How does an antibody grip a surface where greasy side chains lie among charged ones? On this DUF6968 domain-containing protein, helix and strands present valines and aromatic rings beside arginines and acidic residues. A binder must cover the hydrophobic parts while finding partners for the polar groups it takes away from water.

The target's sequence is: MTSIPIGDVFAQRELEFRGGDGSKQTVVVCLGKPVRDGDGPWRCPYLIEGASFRRQFWAVGEDSMQALVLAQKTVAVELEVLGKDRGGLFTWYGDTNLGLA

The starting antibody Fv is: VH: QVQLQQSGPRLVRPSQTLSLTCAISGDSITSFLNFWSWIRQSPSRGLEWLGRTFYQVKWYNEYAVSVKSRITVNPDTSRNQFTLQLNSVTPEDTALYYCARIKQVVWLPDPAYWGQGTLVTVSS VL: QSALTQPASVSGSPGQSITISCTGTSSDIGFFNDVTWYQQHPDKAPKVLLYYVSKRASGVSSRFSGSKSGNTASLTISGLQAEDQADYHCSSVGITDGMVFGGGTKLTVL

Predicted structure:
């Protein structure tokens, strides 16, 4: 199972993205409830969404708590790479520490 | 630069197991956020994803529904390689087999690298 | 039977623009932005042209562009050249499979 909908948002964070051109946009990070497919691992769906981009995927863990932690870590990597790709910077309450695992 | 070098037999008898190896150079198989994948190509079915292995807290596998009952993909961290085993083959499994590294993060440059391909014929 | 639908063939003359479609569903193309386009010349492995719908891979000419609307992704090649004659494949994350492909499109440059 790979197309895992976010479902009811379990947790979210609003970030500001300042693009290389000086533009600003709000970017929302959402985590959904971790799910398990049969005897397989837990998957925590996540969504990163702004005006000009949308990424929905998941992270894997041995239990729901680990999947949640790894989803935050994976989101942090996704945002770092996205920032470099777009020549911009993410902040949370003006801080470059986004408070993700 | 990442390179993927495939090896394995090119002729397999029906009902036997097809086994292929993909050796990785220029990157570690444990490098973060990679899908180590097997894909095959035939004239009748085109490109067909078979499965992958990937590491987060441990190694996980995902397999295509069409082959799930017959396939195993295994990492070998000590040799920096991964393998495909496809059991109970039939002539319908005749195809050009590729290994590939597919990056999990979509914004990264060089999102996919493919091995050179191995034509495997399943015939009596 | 490919999970994603592409036309079997497309042709064009040098200097023209052509577009190749890749149609899936709301659960793959419509759900993910992980659309990748590959170019494959005879006897060669597929090579990434575009990823994330429209991002060009390293060294890929700006003549190649991509877009997505609803459940359909499109590859456009402008200024068609003889060396563009190849097979073109699209892929996405699938509903249950980690990756699904279109059936491929043979491009002929006339």
């Amino acid at each position: 199972m790979t197309s895992i909908p976010i479902g009811d948002v379990f947790a979210q964070r609003e970030l500001e993205f300042r693009g290389g051109d000086g533009s600003k946009q709000t970017v929302v990070v959402c985590l959904g409830k971790p799910v398990r497919d049969g005897d397989g691992p837990w998957r925590c769906p996540y969504l990163i969404e702004g005006a000009s981009f949308r990424r929905q995927f998941w992270a894997v863990g041995e239990d729901s708590m680990q999947a949640l932690v790894l989803a935050q870590k994976t989101v942090a990597v996704e945002l770092e790479v996205l920032g470099k790709d777009r020549g911009g910077l993410f902040t949370w309450y003006g801080d470059t520490n986004l408070g993700l695992a | 630069q990442v390179q993927l070098q495939q090896s394995g037999p090119r002729l397999v008898r029906p009902s036997q197991t097809l086994s292929l190896t993909c050796a990785i150079s220029g990157d570690s198989i444990t490098s973060f956020l990679n899908f180590w994948s097997w894909i095959r190509q035939s004239p009748s079915r085109g490109l067909e994803w078979l499965g992958r292995t990937f590491y987060q807290v441990k190694w996980y596998n995902e397999y295509a529904v069409s082959v799930k009952s017959r396939i195993t993909v295994n990492p070998d961290t000590s040799r920096n390689q991964f393998t495909l085993q496809l059991n109970s083959v039939t002539p319908e499994d005749t195809a050009l087999y590729y290994c590939a590294r597919i990056k999990q993060v979509v914004w990264l440059p060089d999102p996919a690298y493919w091995g050179q391909g191995t034509l495997v014929t399943v015939s009596s | 039977q490919s999970a994603l639908t592409q036309p079997a063939s497309v042709s064009g003359s040098p200097g023209q623009s052509i577009t190749i479609s890749c149609t899936g569903t709301s659960s793959d193309i419509g759900f993910f932005n992980d659309v990748t386009w590959y170019q494959q010349h005879p006897d060669k492995a597929p090579k990434v042209l575009l990823y994330y719908v429209s991002k060009r891979a390293s060294g890929v000419s700006s003549r190649f562009s991509g877009s997505k609307s609803g459940n359909t992704a499109s590859l456009t090649i402008s200024g068609l050249q003889a060396e563009d004659q190849a097979d073109y494949h699209c892929s996405s994350v699938g509903i249950t499979d980690g990756m699904v492909f279109g059936g491929g499109t043979k491009l002929t440059v006339l």

All structures and shifts in binding described here come from computation, not measurement. Numbering runs sequentially along each chain. Binder residues are marked heavy or light, and all others belong to the target. The reference is the best design so far, initially the starting Fv.

Is heavy Phe32Tyr + heavy Tyr60Phe predicted to improve binding, or to be a liability? It's a liability. Heavy Phe32 in CDR-H1 rests against Val77, whereas the tyrosine only grazes Leu70, Lys73 and Thr74. In CDR-H2, heavy Phe60 still covers target Pro41 and Val60 but lacks the hydroxyl that hydrogen-bonds to target Glu62. Either loss could account for the result.

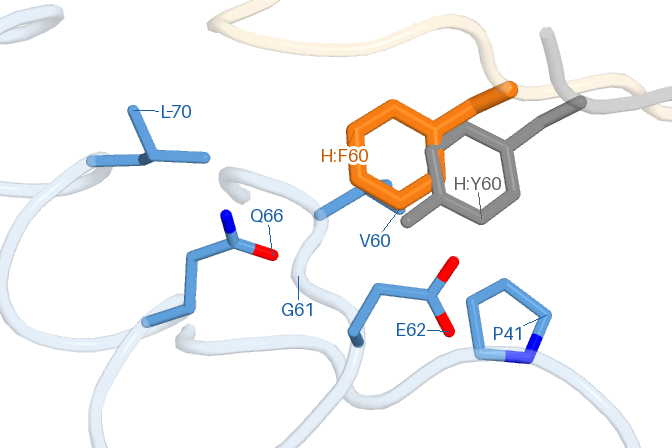
Heavy Tyr60Phe is shown with the old side chain gray, the new one orange, and target residues including Pro41, Val60 and Glu62 blue. Each close-up shows one of several predicted models, with close polar atoms joined by dashes; the text follows the consensus of the predictions, so the two can differ.

Would swapping the reference for heavy Phe54Pro + light Tyr52Phe improve predicted binding? No, it is a setback. Heavy Phe54 in CDR-H2 lies against target Trp58 and Val60, while proline makes no lasting contact. In CDR-L2, light Phe52 trades the tyrosine's hydrogen bond to the Arg54 backbone for contact with Phe53. Lost aromatic packing and a lost polar bond are both plausible costs.

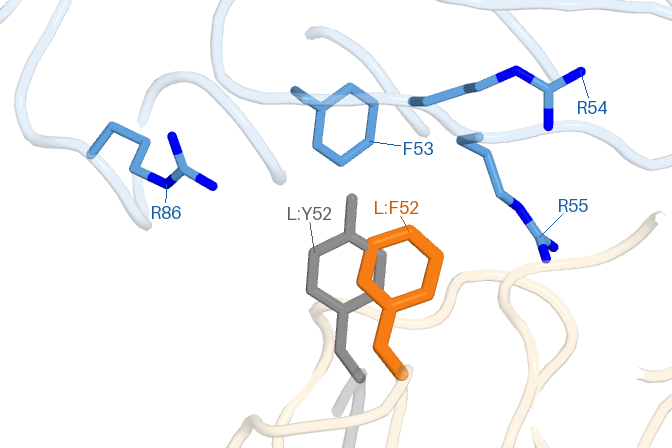
Light Tyr52Phe appears with target Phe53, Arg54, Arg55 and Arg86.

Is the computed effect of light Phe31Asn on affinity positive, negative, or null? Positive, and this design becomes the reference. The CDR-L1 phenylalanine touches Ser3, Ile4, Pro5 and Gln56. Asparagine gives up that packing but keeps the main-chain hydrogen bond to Arg54. Meanwhile, light Phe32 exchanges Phe57 for Gln56, and light Val93 and light Gly94 gain contacts with Ser3. Removing the ring may let these loops settle better against the target.

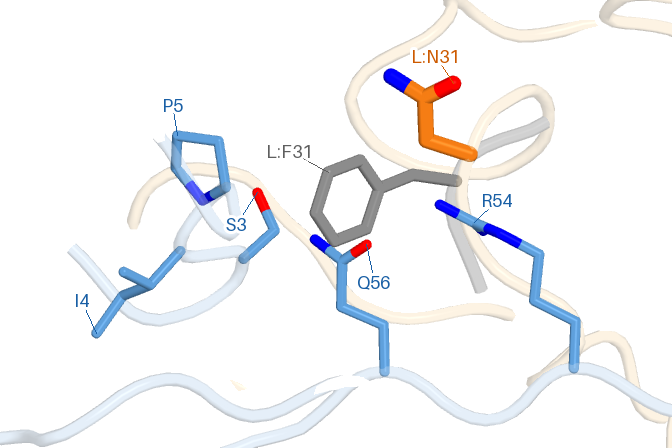
Light Phe31Asn appears with target Ser3, Ile4, Pro5, Arg54 and Gln56.

Would heavy Tyr60Leu be expected to bind less well than the reference? Yes, far less well. The tyrosine lays its ring on target Pro41 and Val60 and hydrogen-bonds to target Glu62. Leucine has neither ring nor hydroxyl, which suggests that hydrophobicity alone is insufficient here. The new complex cannot be modelled reliably, so its contacts are unknown.

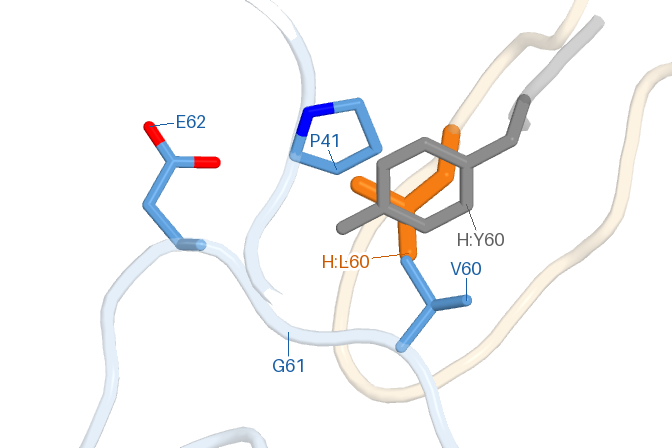
Heavy Tyr60Leu is drawn with target Pro41, Val60, Gly61 and Glu62.

Does light Gly94Ser push predicted affinity up or down? Down. This CDR-L3 glycine uses its backbone to bond with Thr2 and Ser3. Serine keeps only part of the bonding to Ser3, and light Ser27 and light Val93 lose their contacts with that residue. A side chain may hinder the loop shape that glycine permits.

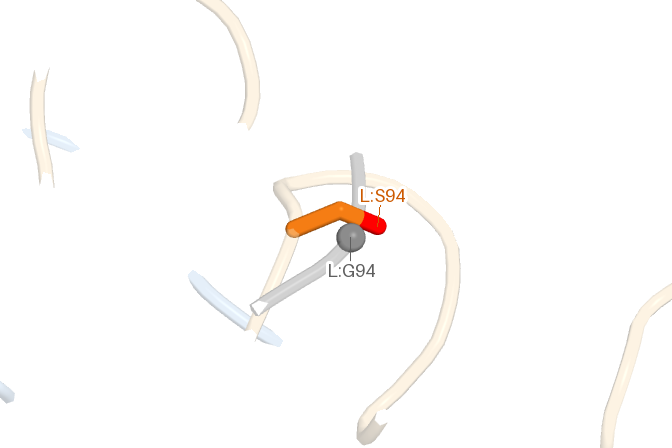
Light Gly94Ser is shown with no target residue near enough to draw.

What happens to modelled affinity with heavy Tyr60Ile + light Asp34Tyr? It falls steeply. The changes remove the heavy tyrosine's ring and hydroxyl, along with the CDR-L1 charge that pairs with Arg55. No trustworthy structure emerges. The result echoes leucine at heavy position 60, although the light change may contribute too.

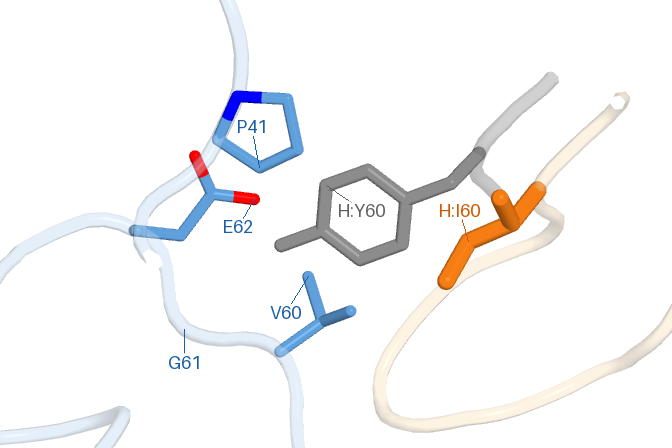
Heavy Tyr60Ile is drawn with target Pro41, Val60, Gly61 and Glu62.

Does heavy Asn34Asp + heavy Lys103His help predicted binding, or hurt it? It helps, and both changes join the reference. Neither position, in CDR-H1 and CDR-H3 respectively, touches the target steadily before or after. Their neighbours gain contacts, however: heavy Leu33 reaches Thr74, and heavy Gln104 meets Phe57 and bonds to the Trp58 backbone. Some hydrogen bonding is lost elsewhere. The benefit is probably indirect, through loop shape or reduced positive charge, and cannot be assigned to either change alone.

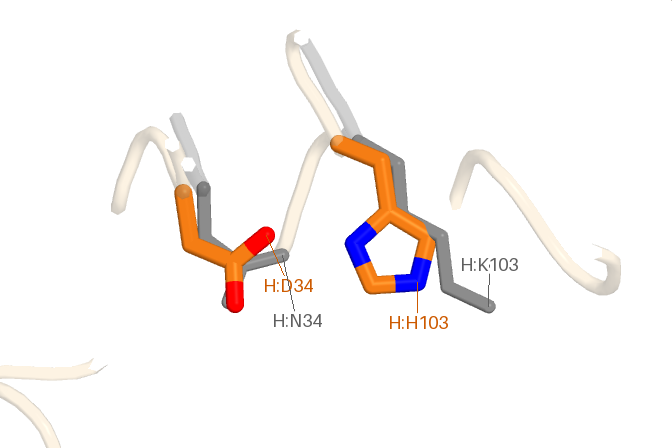
Heavy Asn34Asp + heavy Lys103His is shown with no target residue close enough to include.

Would replacing the reference with heavy Trp59Phe + light Ala57Pro give a better predicted binder? Yes, it is an improvement, and both changes carry forward. These CDR-H2 and CDR-L2 positions have no stable target contact in either design, and heavy Trp107 loses its packing against Glu78. The contacts do not explain the gain.

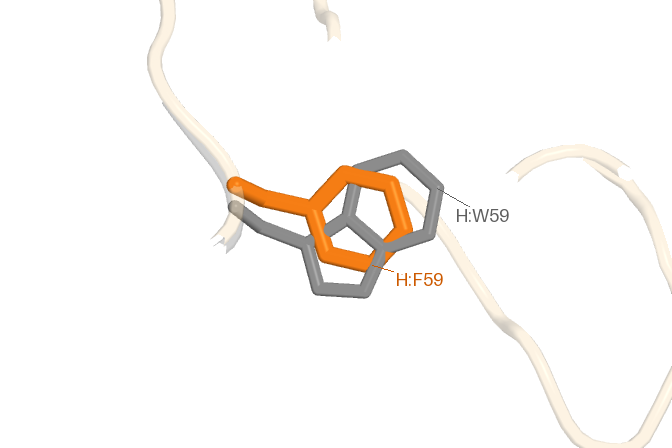
Heavy Trp59Phe is shown with no target residue within drawing range.

Is the predicted effect of heavy Val105Tyr positive, negative, or null? Strongly negative. This CDR-H3 valine sits against the helix at Glu78 and Val81. Tyrosine reaches Val77 as well, but heavy Gln104 loses its bond to the Trp58 backbone, and light-chain contacts around Ser3 rearrange. The larger ring may displace its neighbours, so touching more of the target need not mean fitting it better.

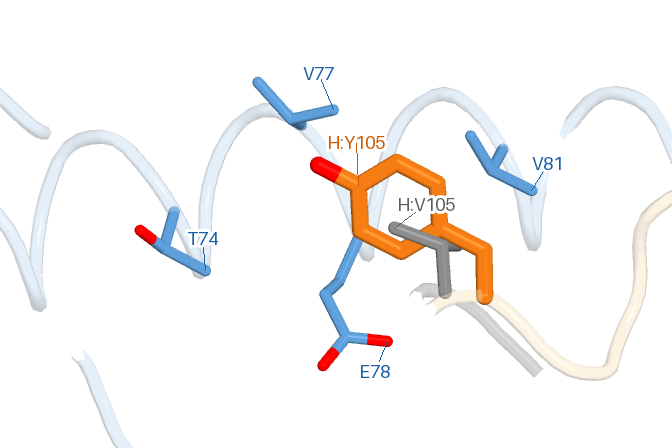
Heavy Val105Tyr appears with target Thr74, Val77, Glu78 and Val81.

Would light Asp34Arg + light Gly94Glu be expected to bind less well than the reference? Yes, less well. The salt bridge to Arg55 gives way to two neighbouring positive charges, a likely source of repulsion. Light Glu94, like the glycine in this reference, only brushes the target's N-terminus, but adjacent light Ile95 loses its backbone bond to Ser3. Both changes may do harm.

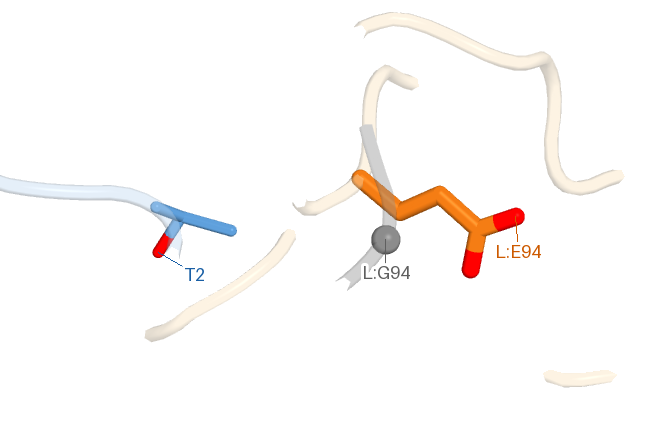
Light Gly94Glu appears with target Thr2.

Which way does heavy Leu33Gly + heavy Val57Gly move computed affinity? Down. Heavy Leu33 covers Thr74 and Val77, and heavy Val57 in CDR-H2 touches Gln66. Neither glycine keeps those contacts, and heavy Tyr60 shifts its hydrogen bond to the backbone of target Glu62. Stripping away these side chains probably weakens packing on the helix and loosens the loops.

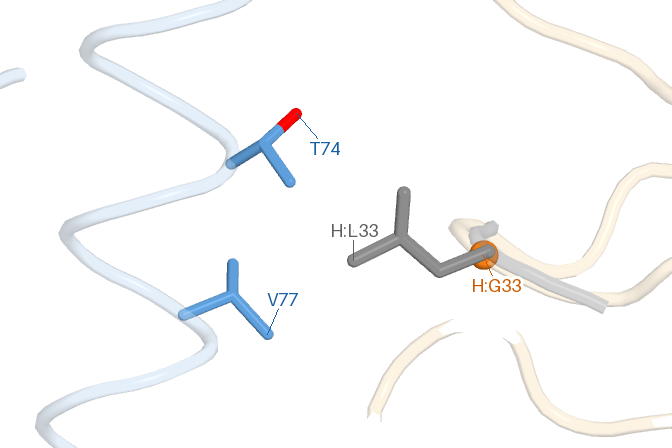
Heavy Leu33Gly appears with target Thr74 and Val77.

What happens to predicted affinity when light Ile95Leu is introduced? It holds steady, and the reference stays. Leucine retains the backbone pairing with Ser3, extends it to Thr2 and touches Met1, without evident benefit. This CDR-L3 position seems to work mainly through its main chain, which either isomer supplies.

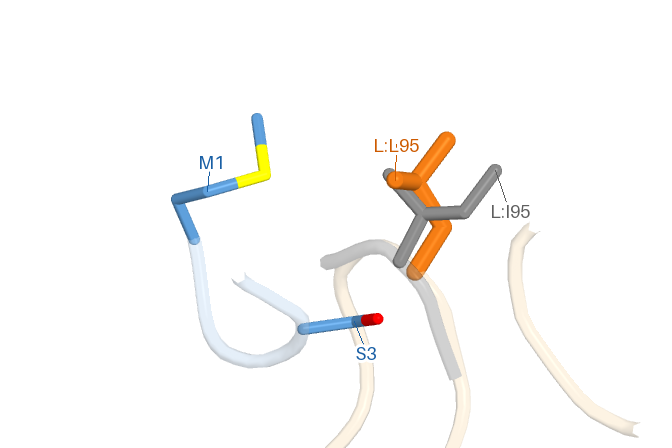
Light Ile95Leu appears with target Met1 and Ser3.

Is light Thr96Tyr + light Asp97Tyr an asset or a liability for modelled binding? A liability. In CDR-L3, light position 96 only skims the target with either side chain. Light Tyr97 still bonds to Thr2 through its backbone, and adds packing against Met1, Thr2, Arg43 and Trp58 and a hydrogen bond to Arg43. Yet heavy Trp107 shifts from Phe53 and Asp85 toward Glu78, and light Asn31 loses its bond to Arg54. Accommodating the rings may disturb the fit elsewhere.

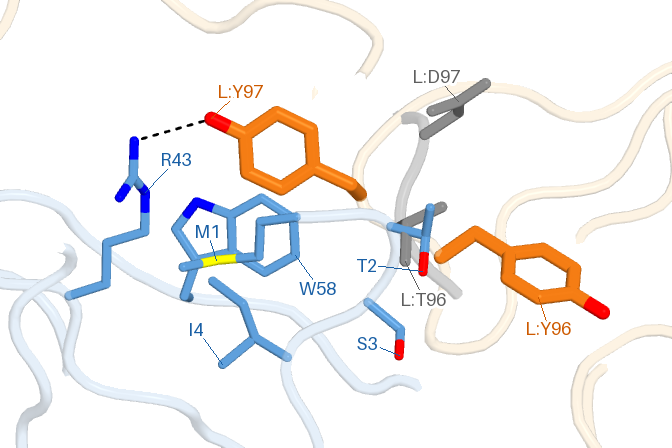
Light Thr96Tyr + light Asp97Tyr is shown near target Met1, Thr2, Arg43 and Trp58, with the old binder laid onto the new pose.

Would trading the reference for heavy Gln104Trp + light Asp34Gln improve predicted binding? No, it is a lateral move and is not kept. Tryptophan preserves the Phe57 contact and the main-chain bond to Arg55, but exchanges hydrogen bonds to Tyr46 and the Trp58 backbone for packing against Trp58. Light Gln34 hydrogen-bonds to Arg55 in place of the salt bridge. Both may be tolerated, or their effects may cancel.

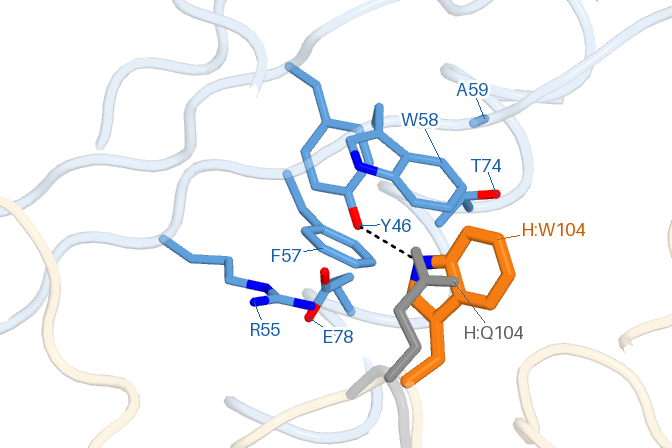
Heavy Gln104Trp appears among target residues including Tyr46, Arg55, Phe57 and Trp58.

Is the computed effect of heavy Val57Gly + light Asn31Asp positive, negative, or null? Null, so the reference stands. Glycine again gives up Gln66, while light Asp31 keeps the main-chain bond to Arg54. This hints that heavy Leu33Gly is the costlier half of the earlier glycine pair, unless the aspartate masks a loss here.

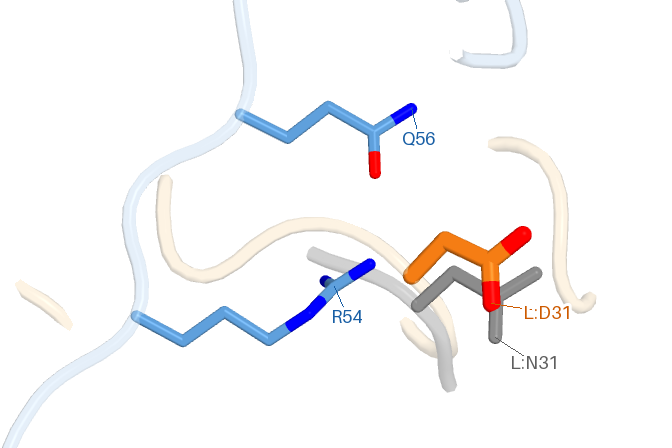
Light Asn31Asp appears with target Arg54 and Gln56.

The best design carries light Phe31Asn + heavy Asn34Asp + heavy Lys103His + heavy Trp59Phe + light Ala57Pro. It is predicted to bind far better than the start, and its interface is modelled with confidence.

Its sequence is: VH: QVQLQQSGPRLVRPSQTLSLTCAISGDSITSFLDFWSWIRQSPSRGLEWLGRTFYQVKFYNEYAVSVKSRITVNPDTSRNQFTLQLNSVTPEDTALYYCARIHQVVWLPDPAYWGQGTLVTVSS VL: QSALTQPASVSGSPGQSITISCTGTSSDIGNFNDVTWYQQHPDKAPKVLLYYVSKRPSGVSSRFSGSKSGNTASLTISGLQAEDQADYHCSSVGITDGMVFGGGTKLTVL

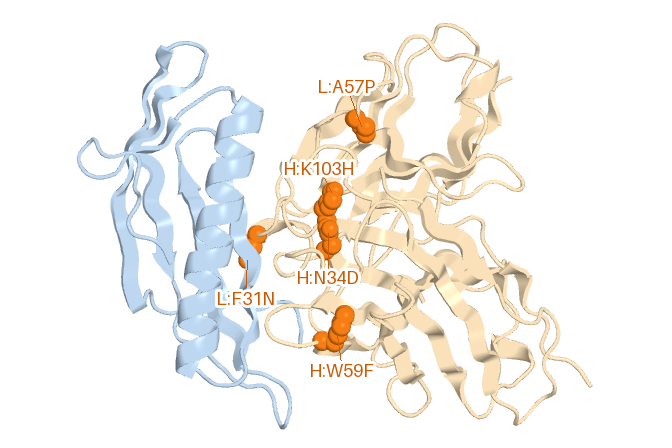
The whole final complex has the target pale blue and the binder pale orange, with side chains that differ from the start as orange spheres.

Against this target, the predictions favor hydrophobic cover for the helix: heavy Phe32 and heavy Leu33 at Val77, and compact heavy Val105 with heavy Trp107 and heavy Leu108 around Val81. They favor aromatic rings at heavy positions 54 and 60 over target Val60, with the latter's tyrosine hydroxyl reaching target Glu62. Charges are paired, heavy Lys58 with target Glu62, heavy Glu62 with Arg43, light Lys55 with Asp85, and light Asp34 with Arg55, where a neutral hydrogen-bond partner may also serve.

Where the light chain binds through its backbone, the predictions prefer a small polar residue at light position 31 and glycine at light position 94. They also reward the two retained pairs of changes outside the contact surface. They count against aliphatic replacements for heavy Tyr60 and a bulky ring at heavy position 105. Less certainly, since the evidence comes from paired changes, they disfavor positive charge beside Arg55, glycine at heavy position 33 and added tyrosines in CDR-L3.